# Mutating a nanobody against a VapC ribonuclease

The target is a VapC toxin family PIN domain ribonuclease from unclassified Nitrospirota.

Target sequence: MKNKRILVDTSAWVLSFKSSGHDKIKSFLKEAIDLNQIVITPFIILELLQGCKTEKEFDVLKTRLDSLESFTIEEMSWEEICGFGFSLRRKGLTIPTMDILIAFLAIEKDLTLLHHDHHFRLIAKHSKLNAMDYMS

Starting nanobody, numbered sequentially along the chain: QVQLQESGGGLVQAGGSLRLSCAASGNIDSINSYGWYRQAPGKEREFVAGINDDGGNSADSVKGRFTISRDNAKNTVYLQMNSLKPEDTAVYYCAALDLRSLESYWGQGTQVTVSS

Here is the predicted structure of the unmutated complex.
Amino acid sequence: MKNKRILVDTSAWVLSFKSSGHDKIKSFLKEAIDLNQIVITPFIILELLQGCKTEKEFDVLKTRLDSLESFTIEEMSWEEICGFGFSLRRKGLTIPTMDILIAFLAIEKDLTLLHHDHHFRLIAKHSKLNAMDYMS
Amino acid sequence: QVQLQESGGGLVQAGGSLRLSCAASGNIDSINSYGWYRQAPGKEREFVAGINDDGGNSADSVKGRFTISRDNAKNTVYLQMNSLKPEDTAVYYCAALDLRSLESYWGQGTQVTVSS
Repeated sequence: MKNKRILVDTSAWVLSFKSSGHDKIKSFLKEAIDLNQIVITPFIILELLQGCKTEKEFDVLKTRLDSLESFTIEEMSWEEICGFGFSLRRKGLTIPTMDILIAFLAIEKDLTLLHHDHHFRLIAKHSKLNAMDYMS
Repeated sequence: QVQLQESGGGLVQAGGSLRLSCAASGNIDSINSYGWYRQAPGKEREFVAGINDDGGNSADSVKGRFTISRDNAKNTVYLQMNSLKPEDTAVYYCAALDLRSLESYWGQGTQVTVSS
């Protein structure tokens, strides 16, 4: 349990892409990728690639993200995901559906979620999600 | 604080072997992955080999020649370097990664020189 690999949410990736600042996450991700500690999911790849401004930027980023080990949601999990989202709503949380998917995947695969999005802090308070806010 | 001390570097003829050691001390209970990096003059630091709970791996440039291993009782990580080539000449650095604090720690480096 203590040696969990890290799923990096879009919100943390975006910080690492900024032209200035955030040197800690930039160096951390570089080294963690070298040591095979970073995983990704098609949902996060989609969000990141959607934000590219040029075809060249898209191609370079896609090649880099495609090199990471990727986890996706298994078909049989969708009923459980719906239950997960419903239960969070019953606890008074309004969570974007993409964040529900990402949190569920992190729980199911026993990953630590590295993020900078308050929704994941809320989810972690009411679930088994192991989340780390980069800026906290 | 985590401290890393490399040793085992030196001068060796091409085709020879060396074994580098990296002794870890300090607050190492949360450290579960280590890497070897190298930097040749005028070049950027590059990844050589890493080890985590799933085992070890090496960069493509040294695959089949370099093997990383660890001895948890001694808190030491090793890099066995075989079939050394002049292009392997570099300062070799040990790194440790703490995933809970997002910190990386580095040793001072040990020089490896491979003569032709």

All structures and binding outcomes here come from computation, and none has been measured.

## L97->Y

In the binder's CDR3, L97 lies against the target's helical residues F28, A32 and L35. How does a tyrosine fare there?

The candidate is a much poorer predicted binder than the parent sequence (the best design so far), and the mutation is dropped. It has no reliable modelled pose, so its contacts are unknown. A rigid ring with a polar tip probably does not fit the space that leucine fills.

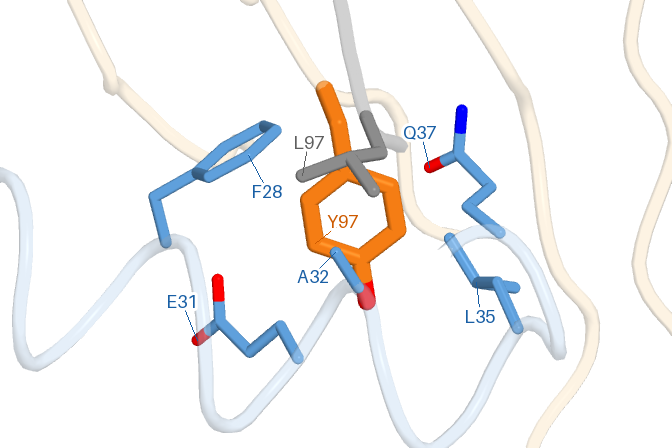
L97->Y near target F28, E31, A32, L35 and Q37, with the old side chain in gray, the new one in orange and target residues in blue. In every panel, a dashed line is a polar contact in that particular model; only those that persist from model to model count as bonds in the text.

## S33->A

S33, in the binder's CDR1, touches target L35. What happens when its hydroxyl is removed?

The modelled interaction gets stronger, and this candidate becomes the parent sequence. A33 keeps the contact with target L35 and adds target Q37, although binder D53 and L102 each lose a contact. A plain methyl group likely suits the neighboring leucine better than a hydroxyl that made no hydrogen bond to the target.

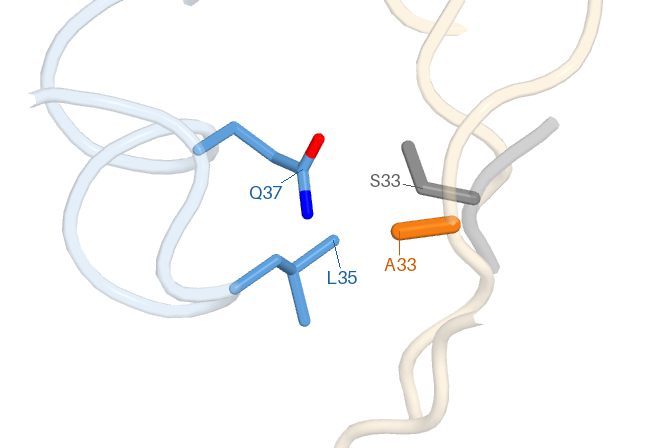
S33->A beside target L35 and Q37.

## I31->W, G50->D, L99->I and E103->D

Binder I31 (CDR1) hydrogen-bonds through its backbone to target N3, and G50 (CDR2) grazes target L35. In CDR3, L99 meets target I6, F28 and Q37, while E103 forms a salt bridge with target K24. What follows from changing all four?

The result is a far poorer predicted binder, and the parent sequence stays. The nanobody shifts on the target: W31 only brushes target K2 and N3, and binder A33 loses target L35. D50 bonds to target Q37, I99 trades that glutamine for target T112 and M132, and D103 retains the salt bridge. The added bulk at 31 or 50 may displace the binder, but no single mutation can be blamed.

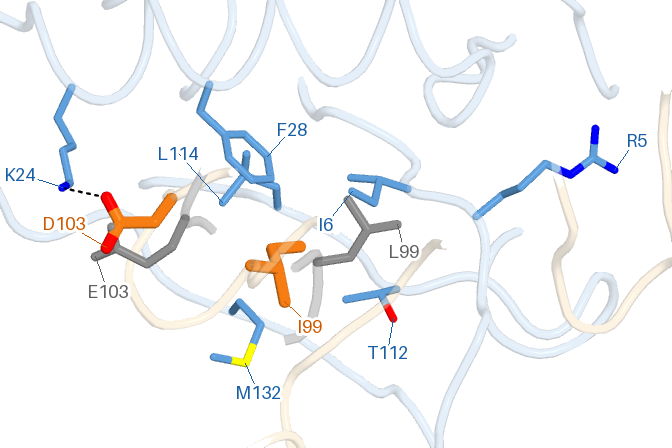
L99->I and E103->D among target I6, K24, F28, T112 and M132.

## L102->I

The binder's CDR3 residue L102 rests on a hydrophobic patch of target I25, F28 and M132. Does it matter where its side chain branches?

Here the modelled interaction gets weaker, so leucine stays. I102 holds target F28 but exchanges I25 and M132 for K24 and L114, and binder N32 and L97 each lose a contact. The two side chains are chemically alike, and this reshuffling does not clearly explain the drop.

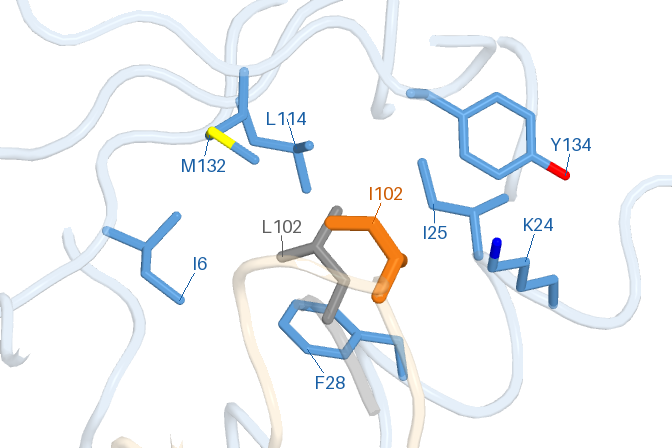
L102->I with target K24, I25, F28, L114 and M132.

## L102->P

What if the same binder leucine, lying on target I25, F28 and M132, becomes proline?

This candidate is a poorer predicted binder and is set aside. P102 touches target F28, M132 and Y134 but misses I25, and binder F47 loses target L35. Proline's short ring may fill the patch less well while constraining the loop's backbone.

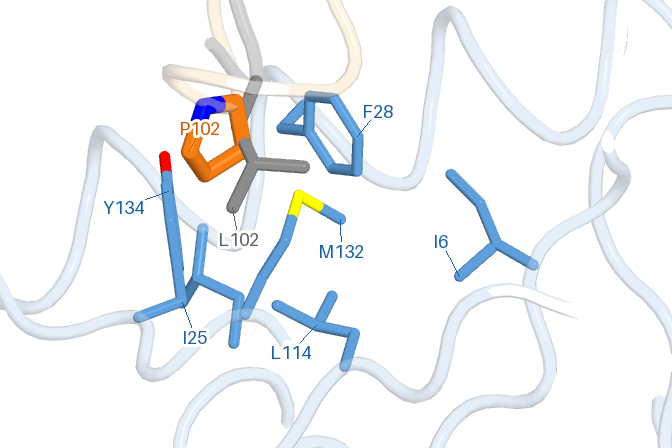
L102->P with target I25, F28, M132 and Y134.

## N57->H

N57, in the binder's CDR2, only skims target D34 and N36. What does a histidine do here?

The modelled interaction is essentially unchanged, and the parent sequence keeps its asparagine. H57 does hydrogen-bond to target N36 and the backbone of D34, and it leans on L35 and N36. Such bonds may simply replace bonds to water, for little net gain.

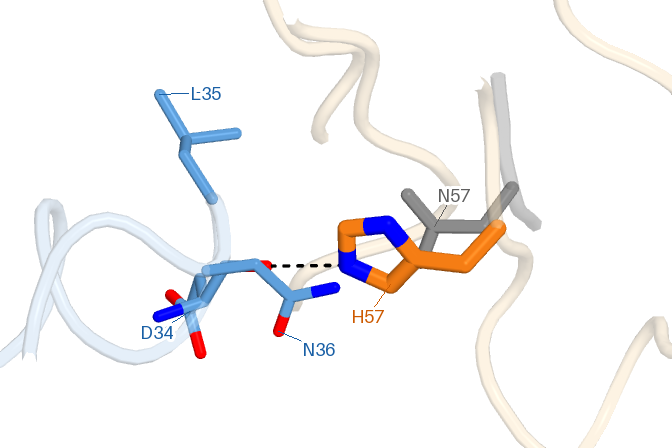
N57->H near target D34, L35 and N36.

## Y34->I

The binder's Y34, in CDR1, makes only glancing contact with target L35. How does isoleucine compare?

It gives a poorer predicted binder and is not kept. I34 touches target M1 and binder N32 finds new partners, but binder N52 loses its hydrogen bond to the backbone of target L35, and binder L97 loses target F28. The tyrosine may help position neighboring loops despite touching the target so little.

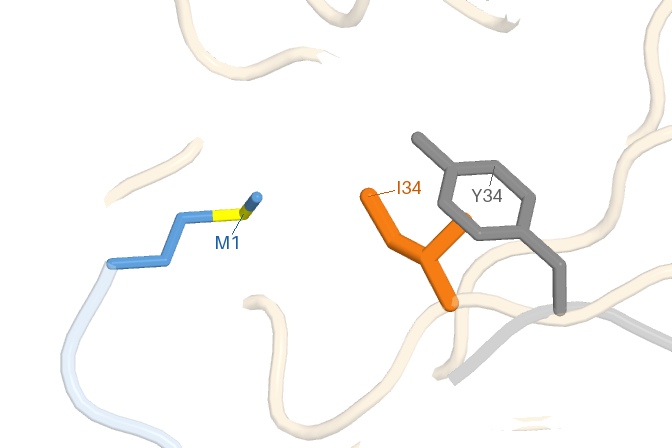
Y34->I near target M1.

## N32->V, D53->I, R100->E and L102->I

Binder N32 (CDR1) lies against target N3, while D53 (CDR2) has no lasting contact. In CDR3, R100 grazes target M132, and L102 covers target I25, F28 and M132. How do these four mutations work out together?

The modelled interaction gets stronger, and all four pass into the parent sequence. V32 meets target K2 and Q37, I53 meets target N3, and I102 sits on target F28, L114 and M132. E100 remains marginal. The target's N-terminus is also held more extensively, through a backbone hydrogen bond between binder I31 and target K2, and by binder Y34 and R70 touching target M1.

That grip plausibly explains the gain, though no mutation can claim it alone. L102->I was unfavorable by itself, so it is either outweighed or behaves differently in this company.

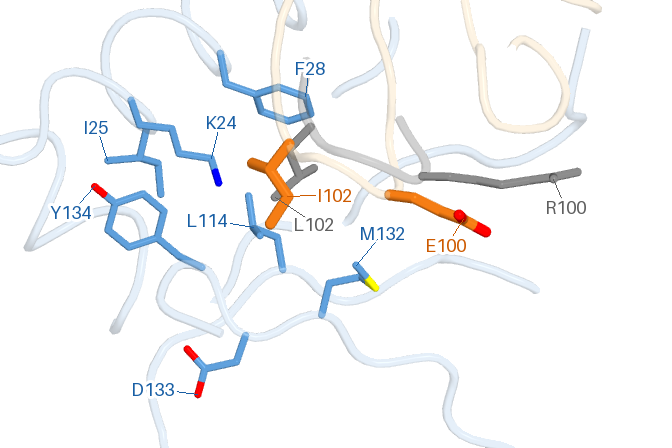
L102->I and R100->E near target I25, F28, L114 and M132.

## I53->L, D54->E, L97->W and S101->G

In the binder's CDR2, I53 touches target N3 and D54 forms a salt bridge with target R5. In CDR3, L97 nestles among target F28, E31, A32 and Q37, and the backbone of S101 bonds to target K24. What is the effect of replacing them all?

The modelled interaction gets much weaker, with no dependable pose, and the candidate is discarded. Tryptophan at 97 is the leading suspect, given the earlier tyrosine result, but the other mutations may contribute.

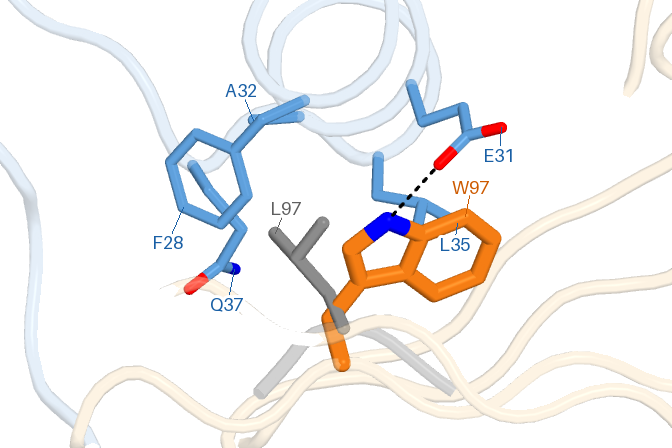
L97->W near target F28, E31, A32, L35 and Q37.

## N57->K

Binder N57 now hydrogen-bonds to target N36, close to the acidic target D34. Does a positive charge make a difference?

The candidate is about as good a predicted binder as the parent sequence, which is retained. K57 bonds to target N36 and the backbone of D34 without forming a salt bridge. As with histidine, extra polar contacts here seem to count for little.

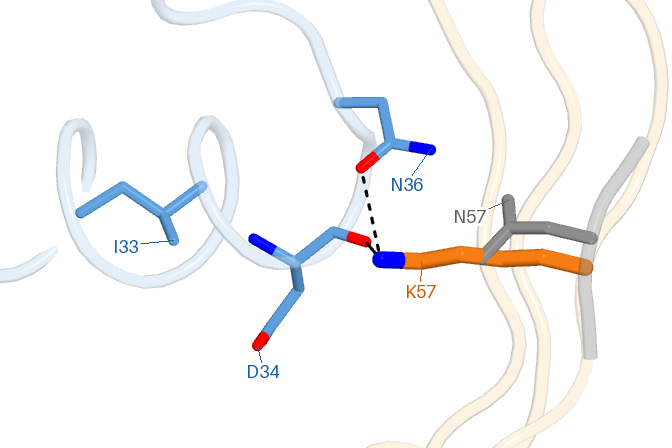
N57->K near target I33, D34 and N36.

## V32->P, A33->R, L97->F and L99->Y

In the binder's CDR1, V32 touches target K2 and Q37, and A33 touches target L35 and Q37. In CDR3, L97 contacts target F28, E31, A32 and Q37, while L99 contacts target K4, I6 and T112. How does the interface respond to a proline and three larger side chains?

This is a much poorer predicted binder, and none of the mutations is kept. No pose can be trusted. Crowding around target L35 and Q37 is a reasonable guess, and a ring at 97 is again involved, but the effects cannot be separated.

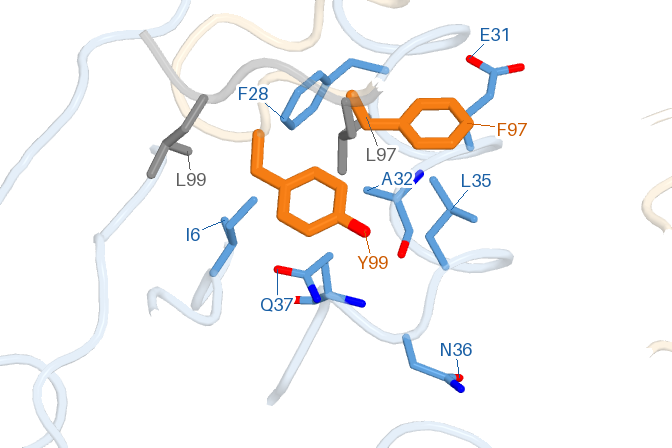
L99->Y and L97->F, laid onto the parent sequence's pose, near target I6, F28, A32, L35 and Q37.

## S58->P

S58, in the binder's CDR2, has no persistent contact with the target. What comes of stiffening the backbone there?

The modelled interaction stays about level, so serine remains. P58 is also out of contact, which probably explains the indifference, although binder F47 regains target L35.

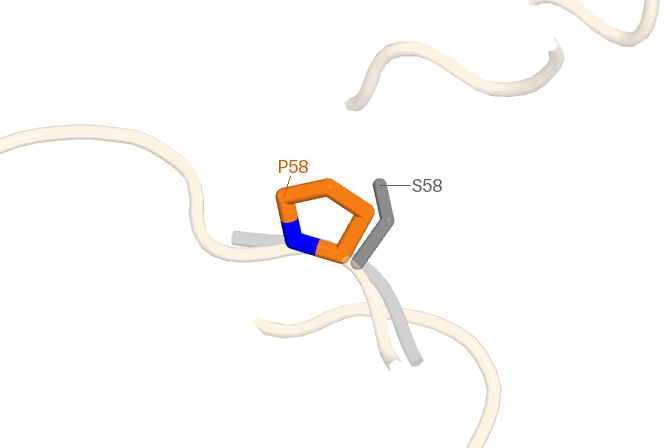
S58->P, with no target residue close enough to be drawn.

## V32->E, Y34->V, I53->N and S101->W

Binder V32 touches target K2 and Q37, binder Y34 touches target M1, and binder I53 touches target N3. The backbone of binder S101 bonds to target K24. What do these replacements do along the target's polar, lysine-rich N-terminus and at K24?

The modelled interaction gets far weaker, and the parent sequence stands. E32 forms no salt bridge with target K2 or K4, V34 leaves target M1, and W101 has no stable contact. N53 bonds to the backbone of target M1, but binder I31 and R70 lose their hold on the N-terminus. Snug nonpolar contact may matter more here than matching charges, though this combination cannot prove it.

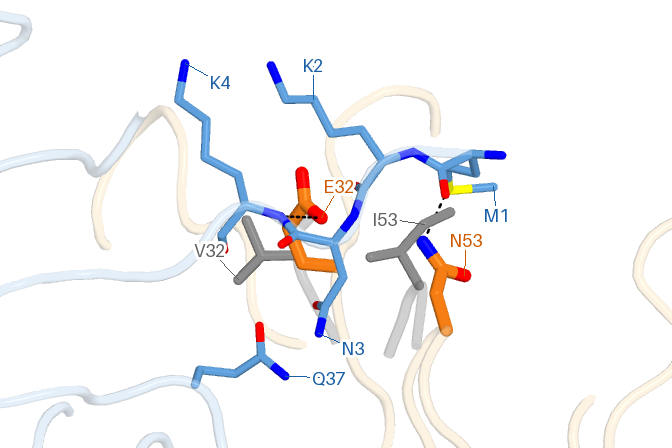
V32->E and I53->N near target M1, K2, N3, K4 and Q37.

## S104->T

S104, in the binder's CDR3, touches and hydrogen-bonds to target E31. Does an added methyl group matter?

The candidate is neither a better nor a poorer predicted binder, and serine is retained. T104 makes the same contacts with target E31, presumably because the hydroxyl common to both does the work.

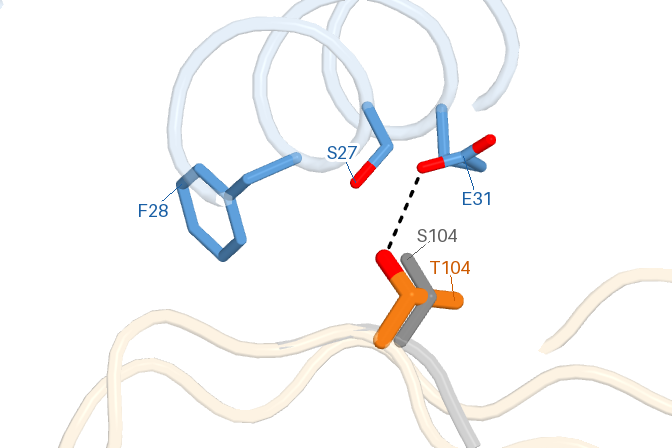
S104->T near target S27, F28 and E31.

## Y34->V, D98->W, L99->N and I102->M

Binder Y34 lies against target M1. In CDR3, D98 grazes target F28, L99 meets target K4, I6 and T112, and I102 meets target F28, L114 and M132. How does this set perform?

It yields a much poorer predicted binder and goes no further. M102 spreads across target K24, I25, F28, L114 and Y134, but V34, W98 and N99 make only faint contacts, and binder S101 loses its bond to target K24. Giving up hydrophobic contact at 99 could be costly, as could removing the tyrosine at 34, but this candidate isolates neither.

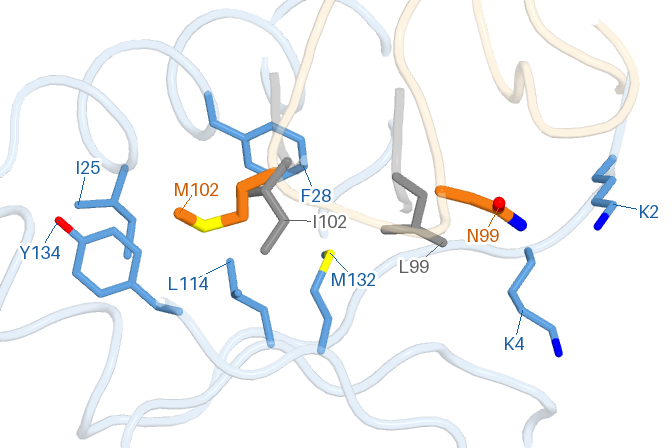
I102->M and L99->N near target K2, K4, I25, F28, L114, M132 and Y134.

## V32->L

Binder V32 sits against target K2 and Q37. What happens with a side chain one carbon longer?

The modelled interaction gets stronger, making this the new parent sequence. L32 keeps both partners and extends to target K4 and I6, while binder L99 picks up target K2. Leucine probably fills space that valine left open, covering the hydrophobic I6 and the nonpolar stems of the lysines.

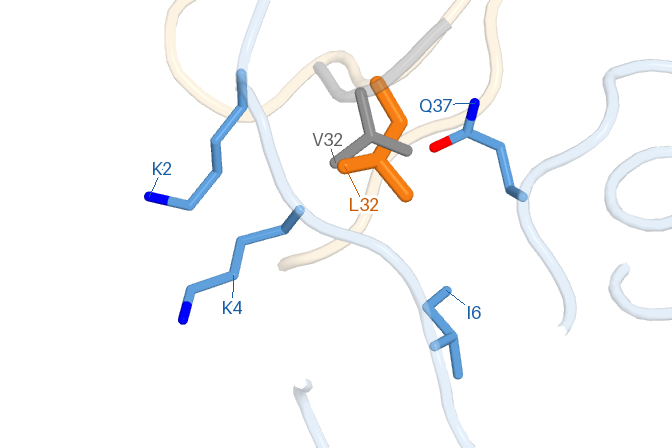
V32->L among target K2, K4, I6 and Q37.

## I102->L

Binder I102 rests on target F28, L114 and M132. What does restoring the original leucine do in this setting?

The modelled interaction is much the same, so isoleucine stays. L102 touches the same target residues, while binder S104 loses some contact with target E31. The earlier preference for leucine apparently depended on the surrounding sequence.

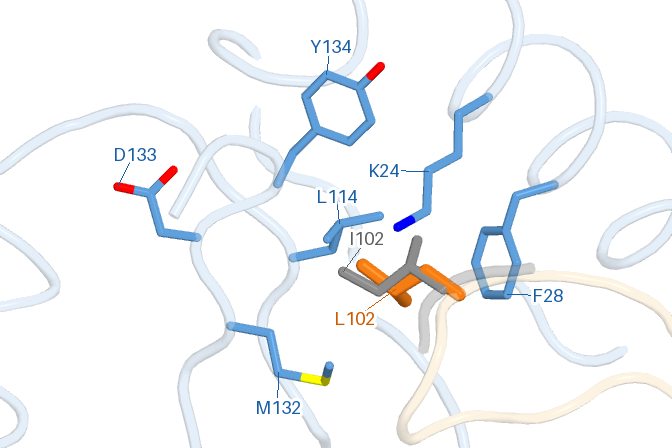
I102->L near target F28, L114 and M132.

## What this target wants from a binder

The best design carries N32->L, S33->A, D53->I, R100->E and L102->I. It is a far better predicted binder than the starting nanobody, and its interface is modelled with confidence.

Its sequence is: QVQLQESGGGLVQAGGSLRLSCAASGNIDSILAYGWYRQAPGKEREFVAGINIDGGNSADSVKGRFTISRDNAKNTVYLQMNSLKPEDTAVYYCAALDLESIESYWGQGTQVTVSS

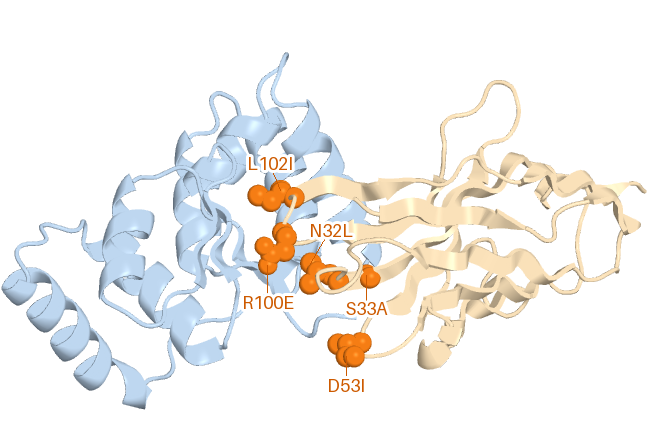
The whole final complex, with the target in pale blue, the binder in pale orange and side chains that differ from the start as orange spheres.

The predictions favor an aliphatic core in CDR3. Binder L97 fits against target F28, E31, A32 and Q37, and binder L99 covers target K2, I6, T112 and M132. Either leucine or isoleucine at binder 102 serves the patch of target F28, L114 and M132 in the later designs.

In CDR1, they favor a small nonpolar alanine at 33, beside target L35, and a longer leucine at 32, reaching target I6. Binder I31, Y34, I53 and R70 hold the target's N-terminus, although the benefit of I53, like that of E100, is never tested alone.

Polar contacts worth preserving link binder Y37 to target D34, binder N52 to the backbone of target L35, the backbone of binder S101 to target K24, and a hydroxyl at binder 104 to target E31. Framework residues F47 and W106 add contact with target D34 and E31, respectively.

The predictions argue against aromatic rings at binder 97 (shown in isolation only for tyrosine), proline at 102, and trading the tyrosine at 34 for a smaller branched residue. Extra hydrogen bonds at 57 and a proline at 58 bring no predicted gain, so nonpolar side chains sized to the available space look the more promising choice.